Interviewer: A methionine on a helix of the target, the head closure knob, meets two phenylalanines of our 89-residue minibinder.

The target sequence is: MDMVRMAIEAMYEDTCTIVEHRKTKEKGVVTYTDTVVLENQPCRLSFETITQAEKTDAASPVAQAVKLFVAPEVEIKSGSKIIVTHCGNSTEYTRSGVPGMHPTHQEIMLDLFKEWA

The starting binder is: GLSAAGREEARKQARINRKKALLRELRRRGLLTRVEPVLAIEDAAEKRRAFLRVMISFFARNGVDVSKIPFLEEFLADFIEAVERARAQ

Predicted complex (target, then binder):
Amino acid sequence: MDMVRMAIEAMYEDTCTIVEHRKTKEKGVVTYTDTVVLENQPCRLSFETITQAEKTDAASPVAQAVKLFVAPEVEIKSGSKIIVTHCGNSTEYTRSGVPGMHPTHQEIMLDLFKEWA
Amino acid sequence: GLSAAGREEARKQARINRKKALLRELRRRGLLTRVEPVLAIEDAAEKRRAFLRVMISFFARNGVDVSKIPFLEEFLADFIEAVERARAQ
Repeated sequence: MDMVRMAIEAMYEDTCTIVEHRKTKEKGVVTYTDTVVLENQPCRLSFETITQAEKTDAASPVAQAVKLFVAPEVEIKSGSKIIVTHCGNSTEYTRSGVPGMHPTHQEIMLDLFKEWA
Repeated sequence: GLSAAGREEARKQARINRKKALLRELRRRGLLTRVEPVLAIEDAAEKRRAFLRVMISFFARNGVDVSKIPFLEEFLADFIEAVERARAQ
């Protein structure tokens, strides 16, 4: 394993579970099922807030970005539910935009999951 | 299958093992010899600065381009703490 990748993965403190909302069609009937496609995947959740870097007393979450770092081989499709366990708490997210792919990791912007598309 | 507590413990152990694997590899490459003079520094701030210089130089010598590591400052701080803990045992 590449040593850059080893260093990055040593910092993965979180886990994620990926769920897909899959359409199946049997005998003309369409049904949707929630399928876990990946479970307990090591990852790192990062909160890039401006509160610490900005000298403001506002409690506004303005410019707060939630980013997921995960192995580059992990495929997270648009519309997937991403359940991240961070510090013992699980929060449901969805992918925002296109992943930033690197040889040693990928970076995925996250929004809160609200509903299936 | 494993209980929820058993799965949580397994995840914690996997995190520890990844950090141990990295430290073991760098130790094999002579990391502890490079940091030994720094551990003798008494001033905490000076010690930390010297530690960072040694670690960055050591990574570079071993083909690790630290500019490719996201959250680099946090990584270095956590790794230095792990090195110090390993030396104290």

How are replacements in the binder judged?

Designer: Each step is compared with the template, the best design so far. Structures and outcomes alike come from computation, with no assay behind them.

Interviewer: Take p.Arg28Lys + p.Val64Ala. Arg28, in helix 1, has no steady partner, while Val64, in a loop, rests on target Met3 and Val4. Is affinity likely to rise or fall?

Designer: It is predicted to rise greatly, and this becomes the template. Ala64 keeps only target Val4, while binder Phe59 and Leu72 reach target Ala7 and Met11, respectively, and a few other contacts disappear. The smaller side chain may let the binder settle differently, though neither replacement is tested alone.

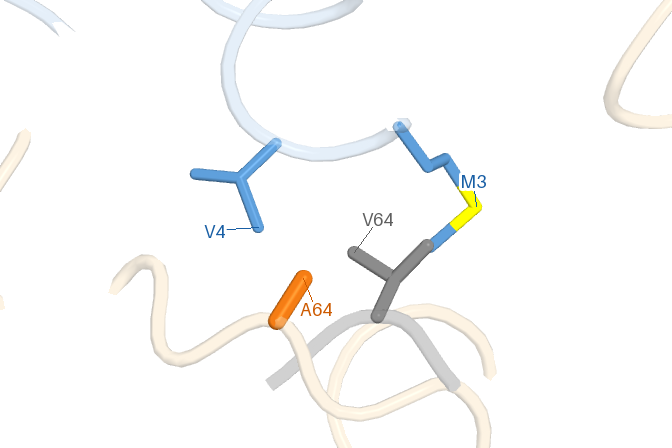
Close-up of p.Val64Ala, with the old side chain gray, the new one orange, and target Met3 and Val4 blue. Throughout, dashed lines are the polar contacts of just the one model drawn; the description keeps to bonds found in a majority of the models.

Interviewer: Leu22, in helix 1, covers target Met6, Ala7 and Ala10, and Ala64 touches target Val4. Would you expect p.Leu22Gln + p.Ala64Asp to help engagement?

Designer: No, I expect it to hinder engagement severely. The binder can no longer be placed reliably. An amide and a carboxylate probably pay too much to shed water against these nonpolar partners.

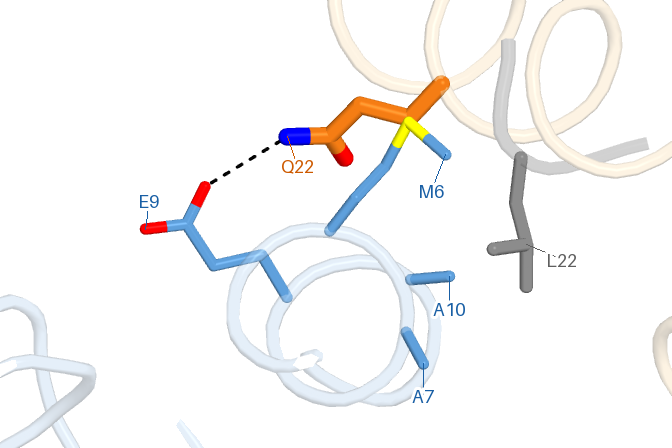
The p.Leu22Gln replacement beside target Met6, Ala7, Glu9 and Ala10.

Interviewer: I only have budget for improvements. Does p.Leu26Lys qualify? That helix 1 leucine lies against target Met3.

Designer: It doesn't; predicted binding drops sharply. No dependable arrangement emerges, which suggests that the greasy methionine suits a hydrophobic neighbour better than one with a charged tip.

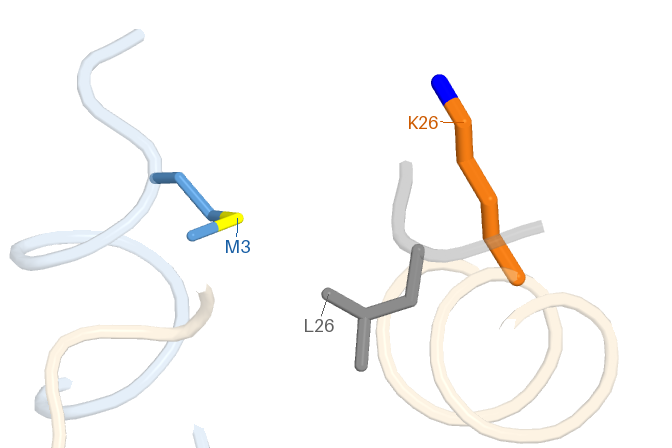
The p.Leu26Lys variant laid onto the template's pose, with target Met3.

Interviewer: Glu25, in helix 1, touches target Met6, and loop residue Lys68 has no regular contact. True or false: p.Glu25Tyr + p.Lys68Leu would cost binding.

Designer: True, the predicted loss is large, and the binder's position becomes uncertain. Tyrosine might crowd target Met6, or leucine might disturb the loop, but there are no trustworthy contacts to decide between these.

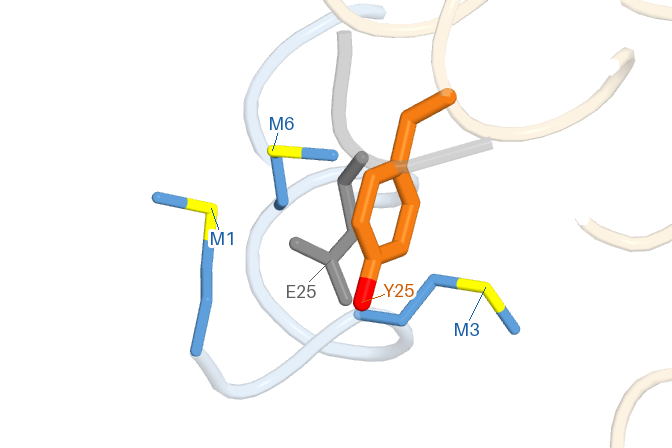
The p.Glu25Tyr replacement with target Met1, Met3 and Met6.

Interviewer: Assess p.Arg34Asp + p.Phe71Thr. Arg34, in helix 2, has no stable partner, whereas loop residue Phe71 sits among target Met11, Arg44 and Phe69.

Designer: It is expected to lose much affinity. Thr71 retains only target Phe69, and the binder shifts, its Pro70 leaving that same ring. Threonine seems too short to span the patch, although the charge reversal at position 34 could contribute.

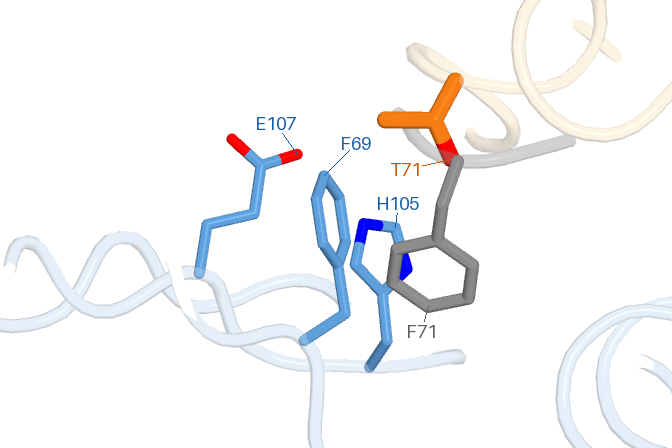
The p.Phe71Thr replacement with target Phe69, His105 and Glu107, the old binder laid onto the new pose.

Interviewer: Arg11, in helix 1, touches target Thr15 and hydrogen-bonds to target Asn40. Phe75, in helix 4, meets target Ala10 and Met11. Should p.Arg11Asp + p.Phe75Tyr help?

Designer: No, it is predicted to hinder engagement. Asp11 keeps target Thr15 but loses the hydrogen bond, and Tyr75 lies against target Met11 and Glu13. The missing bond, the added negative charge or the new hydroxyl could each be responsible.

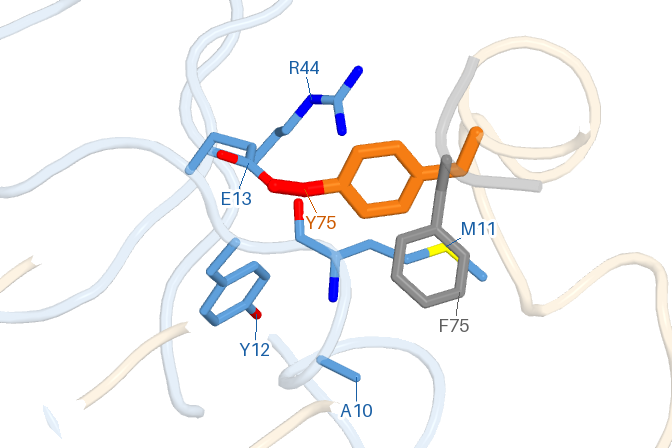
The p.Phe75Tyr replacement among target Ala10, Met11, Tyr12, Glu13 and Arg44.

Interviewer: The template still has Arg11 at target Thr15 and Asn40, with Arg29 farther along helix 1 against target Met3. Does p.Arg11Ile + p.Arg29Phe earn a place in my budget?

Designer: It doesn't; computed binding goes far down. Ile11 touches both of the old partners without a hydrogen bond, and Phe29 stays on target Met3. Such modest contact changes don't explain so large a decline.

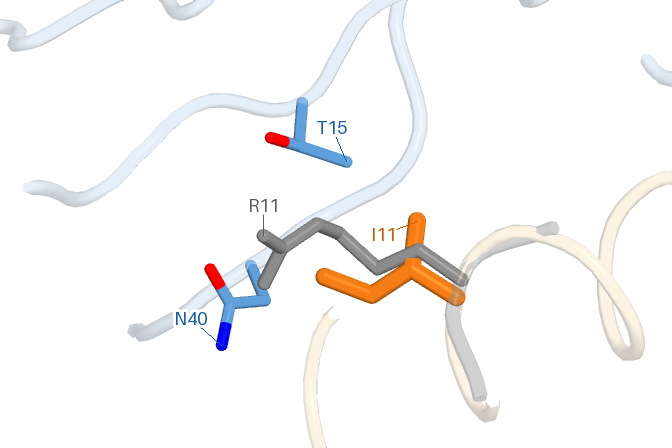
The p.Arg11Ile replacement next to target Thr15 and Asn40.

Interviewer: True or false: p.Arg29Trp alone, changing that neighbour of target Met3, would sacrifice binding.

Designer: True, much is lost in the prediction, and no convincing bound arrangement remains. A broad, rigid ring may fit poorly where arginine can bend alongside the methionine and leave its charge in water.

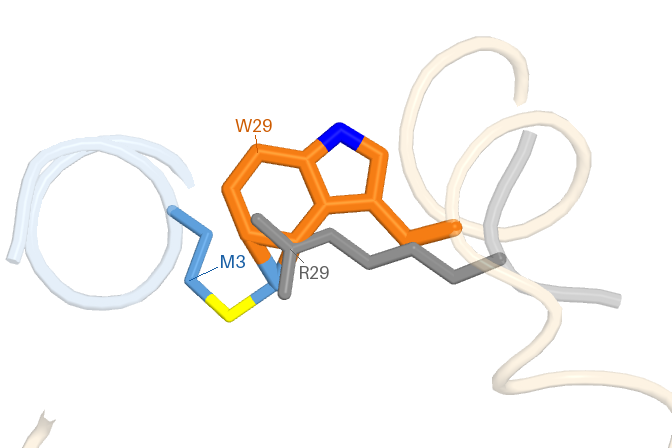
The p.Arg29Trp replacement beside target Met3.

Interviewer: Asn62, in helix 3, also borders target Met3, and Leu72, in helix 4, touches target Met11. Is p.Asn62Thr + p.Leu72Tyr likely to gain or lose affinity?

Designer: A heavy loss is predicted. Neither new residue holds a steady contact, and binder Arg11 loses its hydrogen bond to target Asn40. Thinning the packing around both methionines at once is a plausible cause.

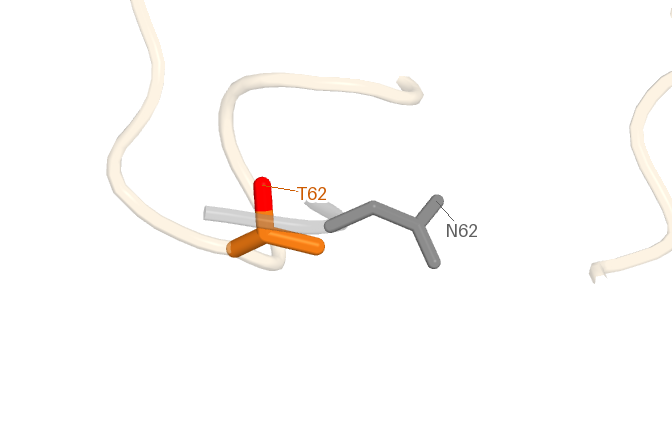
The p.Asn62Thr replacement, the old binder laid onto the new pose, with no target residue near enough to draw.

Interviewer: Arg18, in helix 1, hydrogen-bonds to the target backbone at Glu9 and Tyr12 and leans on target Glu9 and Pro42. Phe71 meets target Met11, Arg44 and Phe69. Would p.Arg18Gln + p.Phe71Tyr aid engagement?

Designer: No, modelled engagement suffers badly, with no reliable placement. Glutamine probably cannot reproduce arginine's reach to both backbone sites, and the tyrosine hydroxyl may be unwelcome too. This pair cannot separate those effects.

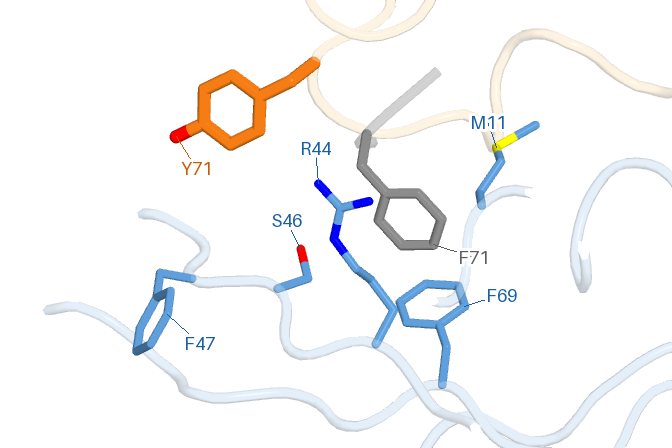
The p.Phe71Tyr replacement laid onto the template's pose, with target Met11, Arg44, Ser46, Phe47 and Phe69.

Interviewer: Is p.Phe71Gln worth paying for? It changes only the ring lying against target Met11, Arg44 and Phe69.

Designer: It isn't; predicted binding falls steeply. Gln71 forms hydrogen bonds to target Arg44 and Ser46, but the ring's packing is gone, and binder Leu72 leaves target Met11. The polar bonds apparently cannot make up for a broad aromatic surface.

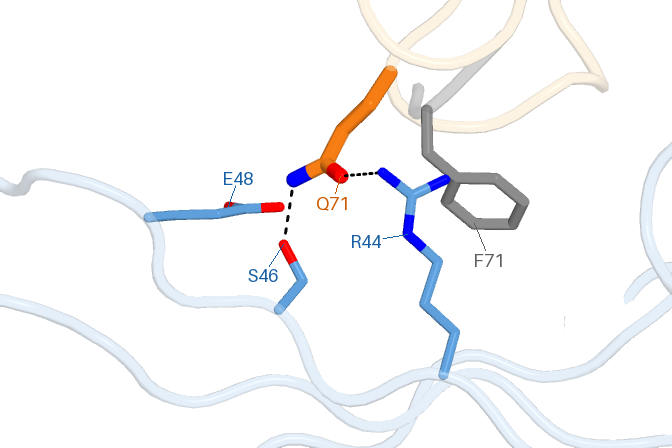
The p.Phe71Gln replacement with target Arg44, Ser46 and Glu48, the old binder laid onto the new pose.

Interviewer: Arg29 flanks target Met3, and Glu74, in helix 4, forms a salt bridge with target Arg44. True or false: p.Arg29Val + p.Glu74Gln would weaken binding.

Designer: True, by a wide predicted margin. Both positions lose their partners and the binder moves, rearranging its helix 1 contacts. Valine presumably lacks the reach and glutamine lacks the charge, though their shares of the loss are unknown.

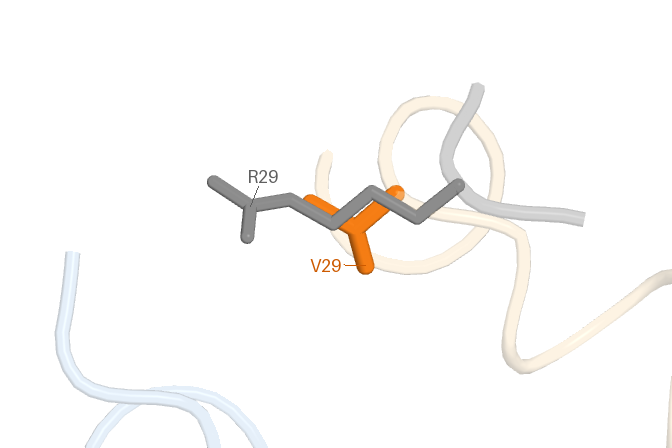
The p.Arg29Val replacement, the old binder laid onto the new pose, with no target residue within drawing range.

Interviewer: Ala64 touches target Val4, and Phe75 touches target Ala10 and Met11. Which way is affinity likely to go with p.Ala64Ser + p.Phe75Tyr?

Designer: Down, according to the prediction. Ser64 only grazes target Asp2, Met3 and Val4, while Tyr75 contacts target Met11 and hydrogen-bonds to target Arg44. Both steps containing Tyr75 fare worse, hinting that the hydroxyl is unhelpful, but neither isolates it.

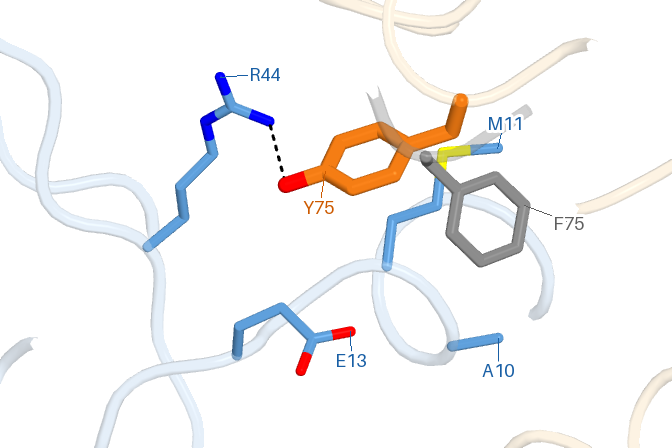
The p.Phe75Tyr replacement with target Ala10, Met11, Glu13 and Arg44.

Interviewer: Arg61, in helix 3, has no lasting contact, and Asp78, in helix 4, sits near target Glu13, another acid. Do you expect p.Arg61Ala + p.Asp78Arg to help?

Designer: Yes, it is predicted to help, and both replacements enter the template. Arg78 forms a salt bridge with target Glu13 and lies along target Met11. Turning repulsion into attraction is the likeliest reason, though Ala61 may contribute. Elsewhere, binder Phe58, Phe59 and Ile69 gain target Met3, Val4 and Ala7, respectively, while Ala64 loses its contact and Arg11 its hydrogen bond.

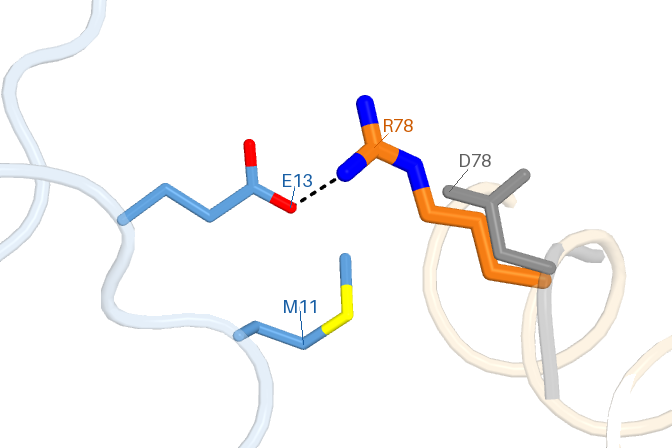
The p.Asp78Arg replacement with target Met11 and Glu13, the old binder laid onto the new pose.

Interviewer: Arg18 still bonds to the target backbone at Glu9 and Tyr12, and Phe75 now rests on target Ala7 and Met11. Does p.Arg18Met + p.Phe75Leu qualify for my budget?

Designer: It doesn't; expected binding is far lower. Met18 touches only target Ala10, and Leu75 meets target Ala7 and Ile8. Methionine's side chain cannot donate those hydrogen bonds, which probably matters.

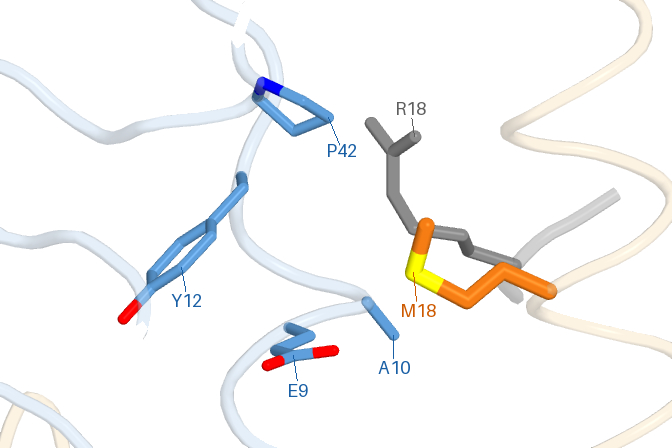
The p.Arg18Met replacement among target Glu9, Ala10, Tyr12 and Pro42.

Interviewer: True or false: p.Phe75Leu by itself, removing the ring from target Ala7 and Met11, would cost binding.

Designer: True, predicted binding declines. Leu75 keeps both partners, but binder Ile69 loses target Ala7, so leucine may fill the space less well. The loss is milder than with p.Arg18Met included, suggesting that Arg18 makes its own contribution.

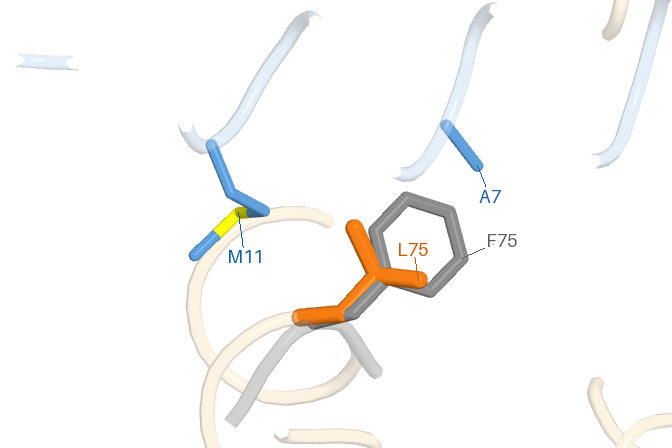
The p.Phe75Leu replacement beside target Ala7 and Met11.

Interviewer: Assess p.Arg11Asn. In this template, the arginine touches just target Thr15.

Designer: It is predicted to gain affinity and becomes the template. Asn11 keeps target Thr15, and binder Arg7 now reaches target Asn40. A shorter, neutral polar side chain may make room for that neighbour. The earlier aspartate and isoleucine come with other replacements, on a template where Arg11 still has its hydrogen bond, so they aren't directly comparable.

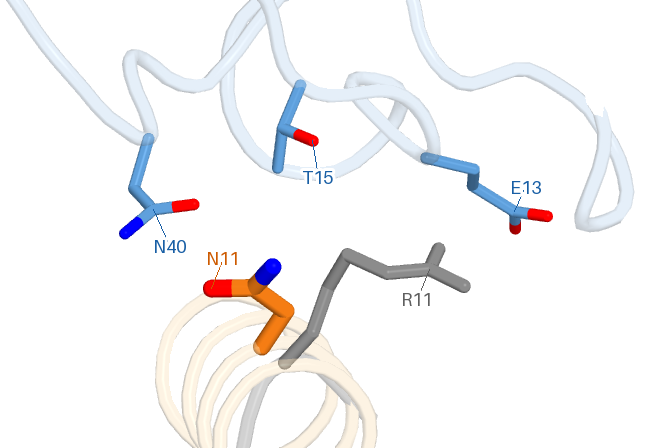
The p.Arg11Asn replacement with target Glu13, Thr15 and Asn40.

Interviewer: Which design comes out best overall?

Designer: The one carrying p.Arg11Asn + p.Arg28Lys + p.Arg61Ala + p.Val64Ala + p.Asp78Arg. Its predicted binding is far better than the starting design's, and its interface is modelled with confidence.

Its sequence is: GLSAAGREEANKQARINRKKALLRELRKRGLLTRVEPVLAIEDAAEKRRAFLRVMISFFAANGADVSKIPFLEEFLARFIEAVERARAQ

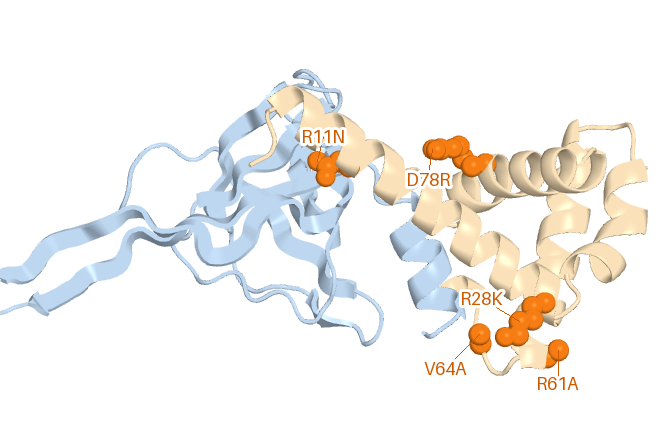
The whole final complex, with the target pale blue, the binder pale orange and side chains that differ from the start as orange spheres.

Interviewer: What does this target want from a binder?

Designer: The predictions favor fitted hydrophobic cover along the target helix from Met3 to Met11. On the binder, that means leucines at 22 and 26 and phenylalanines at 71 and 75, with single replacements supporting all but Leu22. Around target Met3 and Val4, they favor keeping binder Arg29 and Asn62, and probably a small alanine at 64.

At the rim, they favor binder Arg18 bonding to the target backbone, Glu74 opposite target Arg44, Arg78 opposite target Glu13, and a compact Asn11 beside target Thr15. The evidence for both salt bridges comes from paired replacements, so it is less direct.

They discourage putting charged or polar groups in place of the central hydrophobic residues, adding bulky rings at binder position 29, and leaving an acid facing target Glu13. They also discourage trading the aromatic packing at binder position 71 for hydrogen bonds.